# Fitting an antibody to a polar, helical surface

Glutamines, acidic side chains and a histidine make an awkward binding site. Water already satisfies their polar groups, so a binder must replace the hydrogen bonds it displaces while finding what nonpolar surface it can. That was the problem on this largely helical patch of a glutaredoxin domain-containing protein from Falseniella ignava.

The target sequence: MNRLFYSDKCPQTEPFMAQLDQHQIPYEAININESIANLKQFLQYRDQRNEFDAIRQTAVGVPLLIDSSDHLYFDVQQAVEQLA

The starting antibody Fv: VH: DVQLQESGPSLVKPSQTLSLTCSVTGDSVSSISMSWIRKFPGNRLEYMGYVSYGGRTHYNPSLKSRISITRDTSKNQYYLDLNSVTTEDTATYYCANSTGEYWGQGTLVTVSA VL: DIVLTQSPATLSVTPGNSVSLSCRASQSVNIFLHWYQQKSHESPRLLIKYSSKLQSGIPSRFRGRGRGTRFRLSINSVETEDFGMYFCQQNQSLTFTFGGGTKLEIK

Co-folded model of the target and the binder:
Amino acid sequence: MNRLFYSDKCPQTEPFMAQLDQHQIPYEAININESIANLKQFLQYRDQRNEFDAIRQTAVGVPLLIDSSDHLYFDVQQAVEQLA
Amino acid sequence: DVQLQESGPSLVKPSQTLSLTCSVTGDSVSSISMSWIRKFPGNRLEYMGYVSYGGRTHYNPSLKSRISITRDTSKNQYYLDLNSVTTEDTATYYCANSTGEYWGQGTLVTVSA
Amino acid sequence: DIVLTQSPATLSVTPGNSVSLSCRASQSVNIFLHWYQQKSHESPRLLIKYSSKLQSGIPSRFRGRGRGTRFRLSINSVETEDFGMYFCQQNQSLTFTFGGGTKLEIK
Repeated sequence: MNRLFYSDKCPQTEPFMAQLDQHQIPYEAININESIANLKQFLQYRDQRNEFDAIRQTAVGVPLLIDSSDHLYFDVQQAVEQLA
Repeated sequence: DVQLQESGPSLVKPSQTLSLTCSVTGDSVSSISMSWIRKFPGNRLEYMGYVSYGGRTHYNPSLKSRISITRDTSKNQYYLDLNSVTTEDTATYYCANSTGEYWGQGTLVTVSA
Repeated sequence: DIVLTQSPATLSVTPGNSVSLSCRASQSVNIFLHWYQQKSHESPRLLIKYSSKLQSGIPSRFRGRGRGTRFRLSINSVETEDFGMYFCQQNQSLTFTFGGGTKLEIK
């Protein structure tokens, strides 16, 4: 199951979800603001994965789609290209 | 198999609201984003908008002030309302899933005084 | 809005011959370009999605290619059942757009 880590405070969430929905890509939505447990799941990726190296100092890194093979997608168009 | 069918009036008067229903049946009615598309006389196709299974909507900006797309998941039905119609809204109206694998048969709606 | 321009508007062909239909986008749609067939009094039928993915139940004589702004649909050895309208459609943007169509007719 694909997992979408998002913040309900982030304006980029809506366009990202719309593209996933429009292309019929299923996902579990995980709001990092909803609980500490959700935030900790996200931070394990953010703190350990090299894909965050370019943005770690300047952005939170959400919305983030993670597929069932643990591939990370910050760009929804790339996610659609690979998963649709 | 998933089957889609449009229903509603075939004749609507100018200035009224056009209301259509898309009914979904089949083996597996999983998470579906449903789009409404219309075909004008002369074979021009126009995307009108969609609603996702989660209730998120997107509308063609050309229709933004007049269109509403909603759903009732307990009935597996999706609805189109188009307000303030004119004769230029005469078209065949289709519902389809957003990736285009399933289409209804289409329903012709004529807008005439 | 992303404008899709299809050419030619009408293509006359003798069954058994091959054809190629063109779709050009006003800006890049990456691979998010899809092809439909619509015969008279029928609903559109999805043939190819994402530029080149042939859909289940569609004969292998249909092939799609392209990326960016230029796309083609090829039909090898056209059969009488292939006559009708062909539309391209993009969903790179949330506002889907369709091309004006190519009518494939018997010569």

All structures and binding changes here were computed, not measured. Each mutant was built on the best design so far, called the template. Antibody residues carry HC or LC for heavy or light chain, and unprefixed residues belong to the target. Numbering runs sequentially along each chain.

## 1. HC Thr99 to Lys, LC Ile31 to Val

HC Thr99, in CDR-H3, rested against His23 and Gln24, while LC Ile31, in CDR-L1, touched Glu81. Computationally, the mutant bound less well than the template. It had no reliable pose to show whether the long lysine or the shorter valine was responsible.

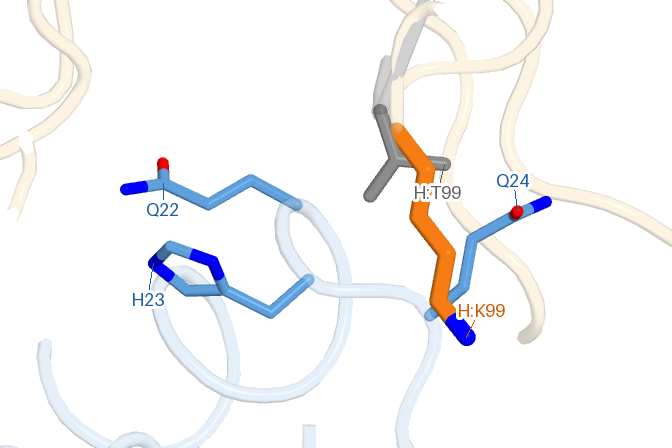
HC Thr99 to Lys near Gln22, His23 and Gln24, with the old side chain gray, the new one orange and target residues blue. Throughout, dashed lines are the polar contacts of just the one model drawn; the text goes by what most predictions agree on, which may be fewer bonds.

## 2. HC Ile32 to Ser, LC Leu94 to Asn

HC Ile32 only grazed Gln24, whereas LC Leu94, in CDR-L3, lay against Ala18 and Gln19 and made a backbone hydrogen bond to Gln22. The mutant's predicted hold was far looser than the template's. Its placement was uncertain, but replacing greasy side chains with polar ones may have cost useful packing.

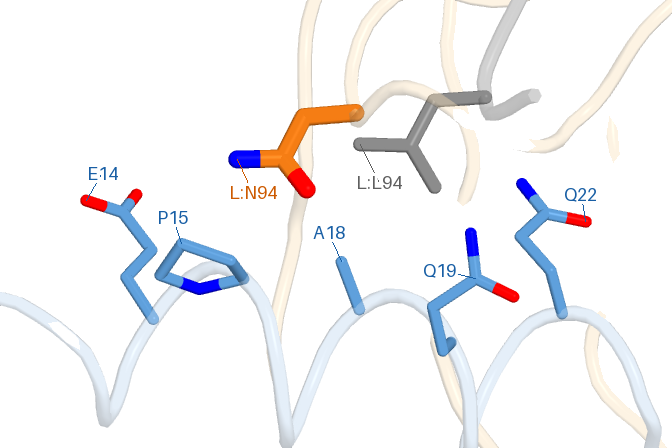
LC Leu94 to Asn beside Ala18, Gln19 and Gln22.

## 3. LC Phe32 to Tyr, LC Leu94 to Ala

These substitutions added a hydroxyl to the ring touching His23, Gln77 and Val80, and trimmed the leucine over Ala18 and Gln19. Predicted binding worsened, and no dependable pose emerged. Losing the leucine was again a plausible cause, though the hydroxyl could also have contributed.

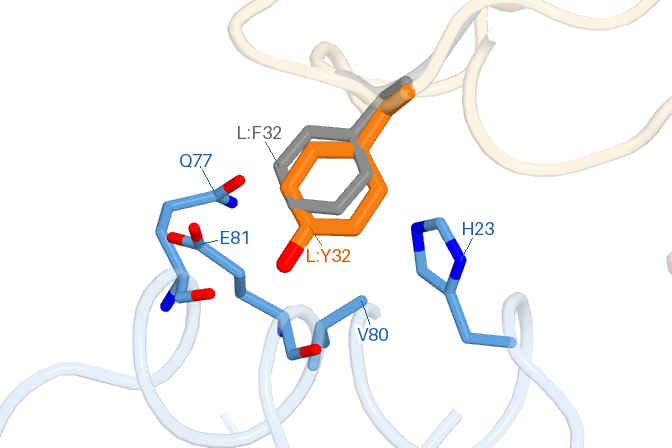
LC Phe32 to Tyr, overlaid on the template's pose, near His23, Gln77 and Val80.

## 4. HC Tyr50 to Arg

This CDR-H2 tyrosine hydrogen-bonded to the Ala18 backbone and leaned on Gln22. Swapping in arginine was predicted to leave a weaker binder. The new contacts were unclear, but a flexible cation was probably a poor substitute for a flat, neutral ring against the helix.

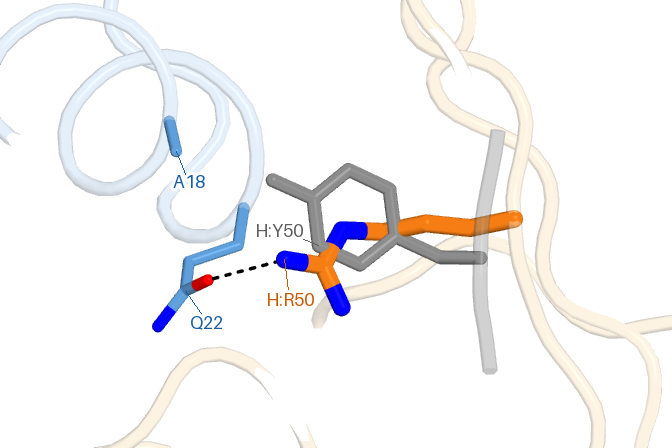
HC Tyr50 to Arg beside Ala18 and Gln22.

## 5. LC Asn91 to Thr, LC Gln92 to Tyr

In CDR-L3, LC Asn91 touched His23 and made a backbone hydrogen bond to it, while the LC Gln92 backbone bonded to Gln19. In the model, the mutant bound far more favorably than the template, and it became the new template.

Both positions kept their backbone bonds. The threonine gave up packing against His23, while the tyrosine settled onto Gln77. Elsewhere, HC Tyr47 gained a hydrogen bond to Gln22, HC Tyr50 packed against Ala18, and the LC Ser93 backbone bonded to Gln19. The pair seemed to reseat the interface, though neither substitution could be credited alone.

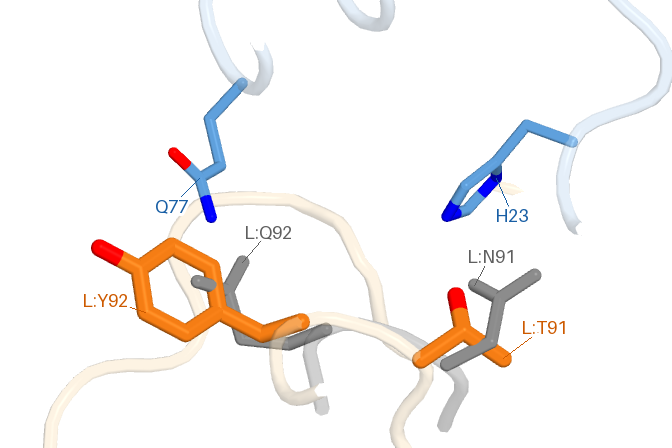
LC Asn91 to Thr and LC Gln92 to Tyr, with His23 and Gln77.

## 6. HC Asn97 to Ser

HC Asn97, in CDR-H3, hydrogen-bonded to Gln24. Judged against the new template, the mutant's modelled grip was looser. Serine made no lasting contact, probably because it was too short. HC Thr99 also lost its bond to Gln24, and LC Leu94 its packing against Ala18 and Gln19.

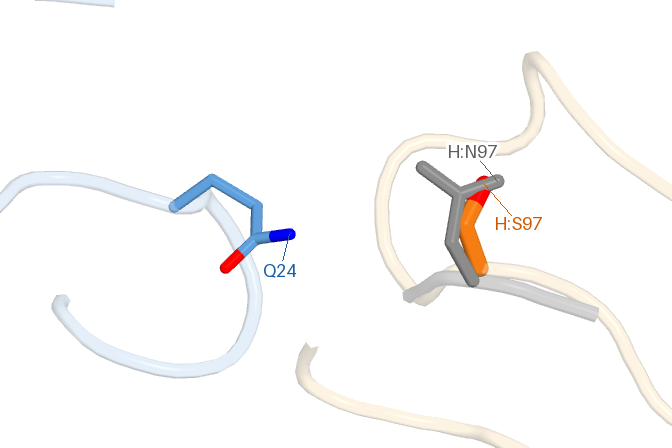
HC Asn97 to Ser near Gln24.

## 7. HC Arg56 to Tyr

In the template, this CDR-H2 arginine lay against Met17. Computed binding worsened sharply with tyrosine, and the complex could not be placed reliably. Arginine's reach and charged tip may have suited a spot flanked by acidic Glu14 and Asp21.

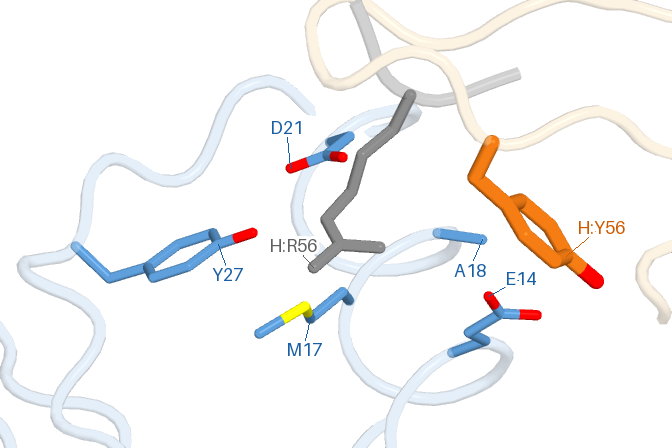
HC Arg56 to Tyr among Glu14, Met17 and Asp21.

## 8. HC Ser33 to Met, LC Ser93 to Lys

HC Ser33, in CDR-H1, hydrogen-bonded to the Asp21 backbone, and LC Ser93 used its own backbone to bond to Gln19. The swaps were expected to leave a much weaker binder. No trustworthy pose resulted, but long side chains may not have fitted so close to the helix, and methionine lacked serine's hydroxyl.

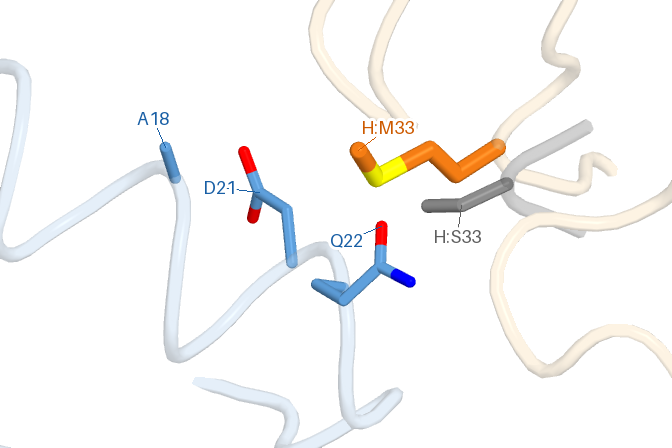
HC Ser33 to Met beside Ala18, Asp21 and Gln22.

## 9. HC Tyr50 to Ser, LC Tyr50 to Lys

HC Tyr50 covered Ala18, Asp21 and Gln22 and hydrogen-bonded to Asp21. LC Tyr50, in CDR-L2, touched His23 and Ala84 and bonded to the histidine. Computationally, the mutant bound far less favorably than the template.

The serine found a hydrogen bond to Gln22, and the lysine reached the backbones of Glu81 and Ala84. Other contacts shifted, with bonds lost from HC Thr99, LC Asn30 and LC Ser93. New polar contacts apparently could not repay the loss of broad aromatic packing.

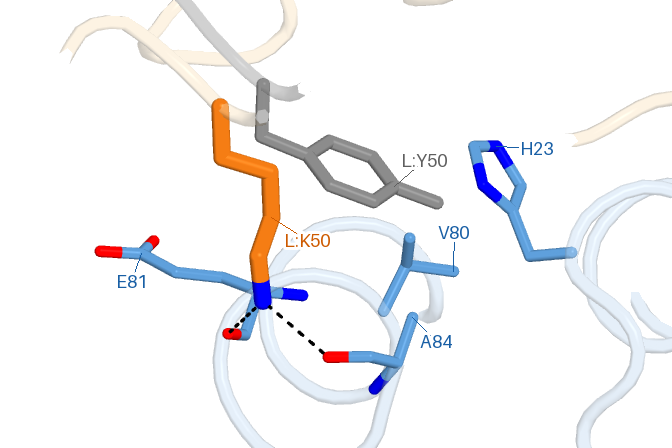
LC Tyr50 to Lys near His23, Glu81 and Ala84.

## 10. HC Arg56 to Lys

This substitution kept the positive charge of the arginine lying against Met17. The predicted hold was far looser than the template's. Lysine found no stable partner, and the bonds from LC Asn30 to Glu81 and LC Ser93 to Gln19 disappeared. Together with the tyrosine result, this suggested that the site favored arginine's length and flat guanidinium group over charge or bulk alone.

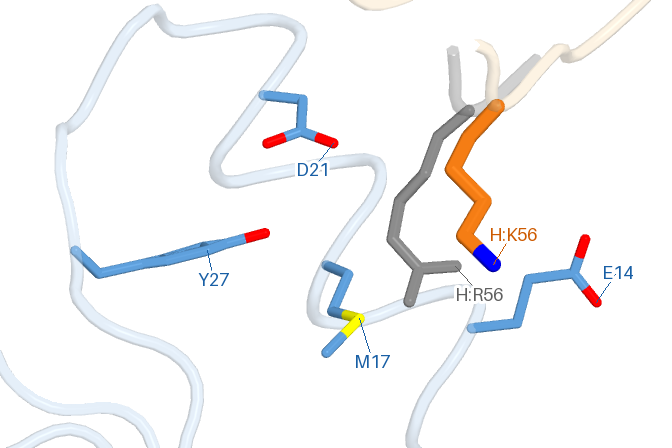
HC Arg56 to Lys among Glu14, Met17 and Asp21.

## 11. HC Ser98 to Gln

HC Ser98, in CDR-H3, sat against Gln22. Modelled binding fell steeply with glutamine. Without a credible pose, crowding by the larger side chain was only a guess at the cause.

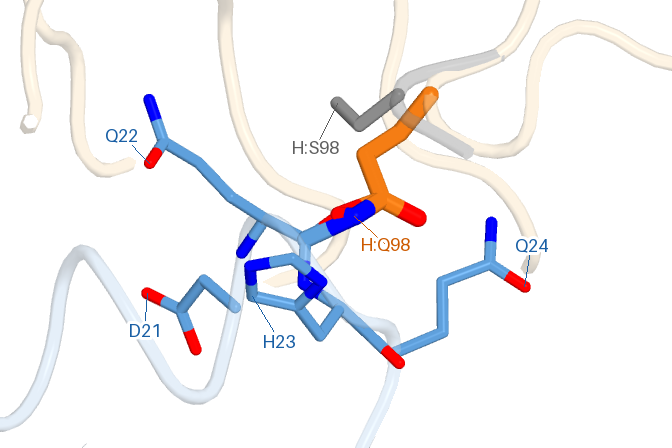
HC Ser98 to Gln near Gln22, His23 and Gln24.

## 12. HC Ser33 to Arg, LC Thr91 to Asp

Charges replaced the serine that bonded to the Asp21 backbone and the threonine whose backbone bonded to His23. The result was predicted to be a much weaker binder, with no well-defined pose. Burying either charge could have been costly, and both mutants that enlarged HC Ser33 had now fared badly, although each carried another substitution.

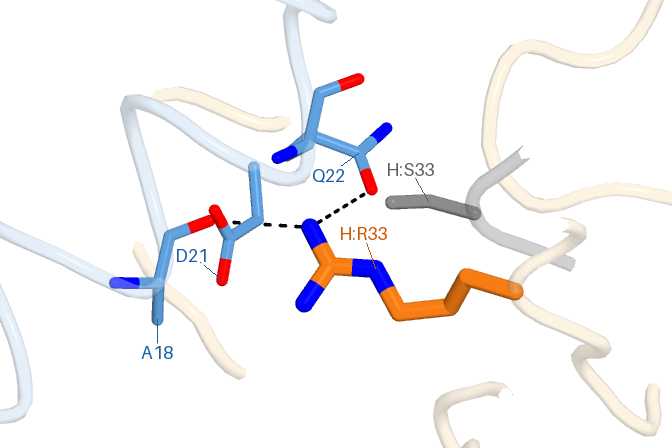
HC Ser33 to Arg beside Ala18, Asp21 and Gln22.

## 13. LC Asn30 to Gly

LC Asn30, in CDR-L1, hydrogen-bonded to Glu81. In the calculation, the glycine mutant bound more favorably than the template and replaced it. Glycine made no persistent target contact, so the contacts did not explain the gain. It may have let the loop adopt a more comfortable shape.

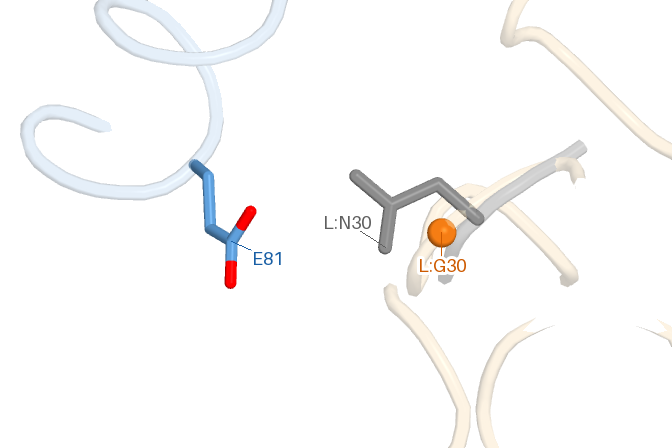
LC Asn30 to Gly near Glu81.

## 14. HC Thr99 to Ala

HC Thr99 touched His23 and Gln24 and hydrogen-bonded to the latter. Against the updated template, the mutant's computed hold was looser. Alanine kept only the packing against Gln24. Threonine's compact branch and hydroxyl probably both helped, a reading consistent with the earlier lysine mutant.

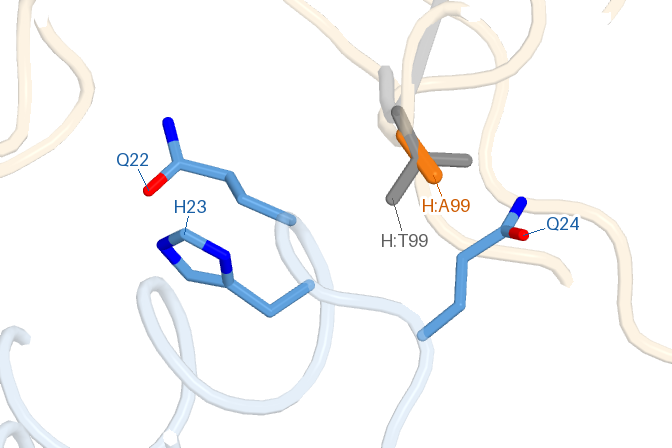
HC Thr99 to Ala beside Gln22, His23 and Gln24.

## 15. HC Asn97 to Lys

Here the amide that bonded to Gln24 gave way to a long, charged side chain. Predicted binding worsened greatly. Lysine merely brushed Gln24, and although neighbors formed some new contacts, HC Tyr47 lost its bond to Gln22 and HC Thr99 came off His23. With serine also disfavored, asparagine's length and bonding geometry seemed to matter.

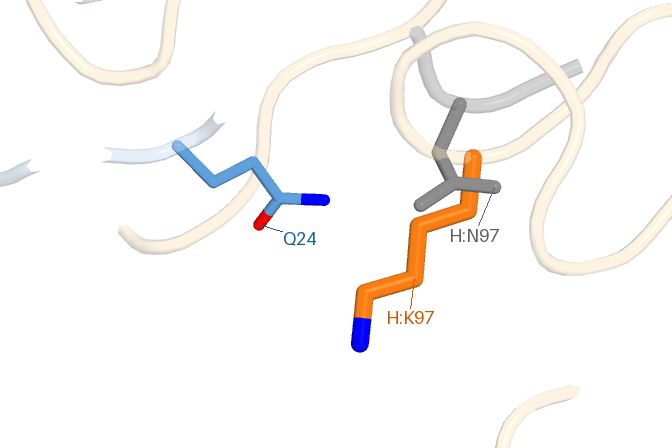
HC Asn97 to Lys near Gln24.

## 16. LC Tyr92 to Ile

In this template, LC Tyr92 lay against Gln77 and bonded to it through the backbone. Swapping in isoleucine gave a weaker binder in the model. It still touched Gln77, but its backbone bond moved to Gln19. LC Ser93 lost its own bond to Gln19, and LC Arg67 its salt bridge to Glu81. The ring may have positioned the light chain better than a branched side chain could.

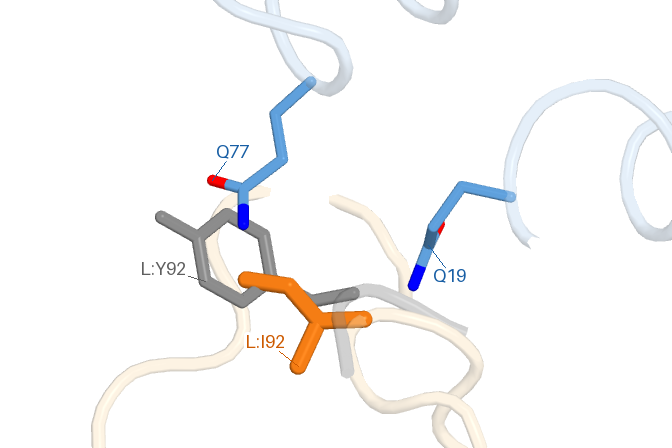
LC Tyr92 to Ile with Gln19 and Gln77.

## 17. LC Ile31 to Trp, LC Thr91 to Met

LC Ile31 rested on Glu81, and the LC Thr91 backbone bonded to His23. Computationally, the bulkier pair bound less well than the template. Both contacts survived, with tryptophan adding a hydrogen bond to Glu81 and methionine adding packing against His23. However, LC Phe32 lost His23 and LC Tyr50 lost Val80, suggesting that the newcomers displaced useful aromatic neighbors.

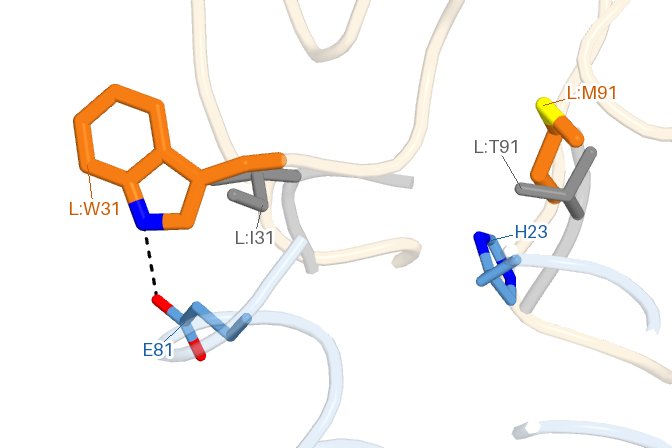
LC Ile31 to Trp and LC Thr91 to Met, with His23 and Glu81.

## 18. HC His58 to Tyr, LC Lys53 to Arg

HC His58, in CDR-H2, only skimmed Gln22, and LC Lys53, in CDR-L2, hardly reached Ala84. The mutant's predicted hold was firmer than the template's, and both substitutions were kept. The tyrosine remained marginal, while the arginine hydrogen-bonded to the backbone of Ala84, the last residue of the target sequence. That bond was a plausible reason, but neither change was tested alone.

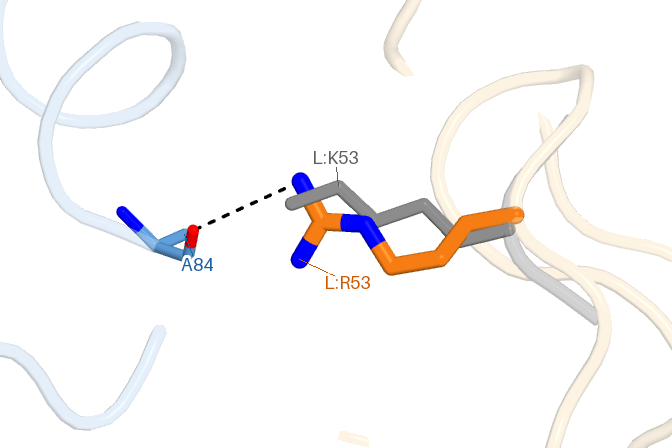
LC Lys53 to Arg near Ala84.

## The resulting design

The best design was mutant 18, which was predicted to bind far better than the start. It carried HC His58 to Tyr, LC Asn30 to Gly, LC Lys53 to Arg, LC Asn91 to Thr and LC Gln92 to Tyr.

Its sequence: VH: DVQLQESGPSLVKPSQTLSLTCSVTGDSVSSISMSWIRKFPGNRLEYMGYVSYGGRTYYNPSLKSRISITRDTSKNQYYLDLNSVTTEDTATYYCANSTGEYWGQGTLVTVSA VL: DIVLTQSPATLSVTPGNSVSLSCRASQSVGIFLHWYQQKSHESPRLLIKYSSRLQSGIPSRFRGRGRGTRFRLSINSVETEDFGMYFCQQTYSLTFTFGGGTKLEIK

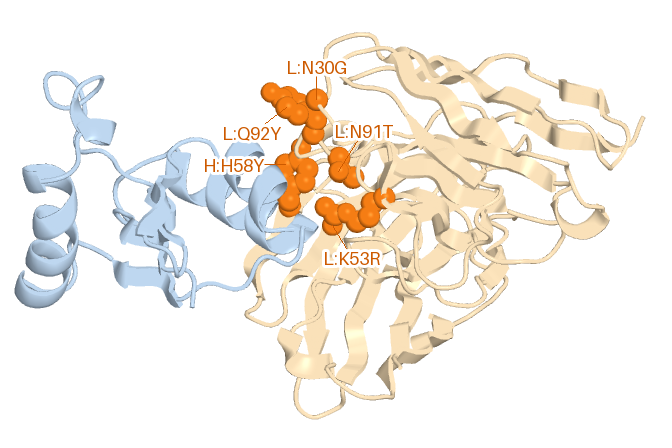
The final complex, with the target pale blue, the binder pale orange and side chains that differ from the start as orange spheres.

## What this target wanted from a binder

The predictions favored aromatic rings spread across the polar helices: HC Tyr50 over Ala18, Asp21 and Gln22, LC Phe32 and LC Tyr50 around His23 and Val80, and LC Tyr92 on Gln77. LC Leu94 added nonpolar cover over Pro15, Ala18 and Gln19.

Along the stretch from Asp21 to Gln24, they favored compact polar residues: HC Ser33, HC Asn97, HC Ser98, HC Thr99 and LC Thr91. The evidence was clearest for the CDR-H3 positions, which were changed individually. Arginines suited the edges, where HC Arg56 ended up touching Met17 and pairing with Asp21, LC Arg67 paired with Glu81, and LC Arg53 reached the Ala84 backbone. At LC position 30, glycine was preferred to a hydrogen-bonding asparagine.

The predictions went against mutants that put bulk or charge at the compact positions, stripped away rings or the leucine, or treated lysine as equivalent to HC Arg56. Extra hydrogen bonds did not rescue designs that lost the surrounding aromatic packing.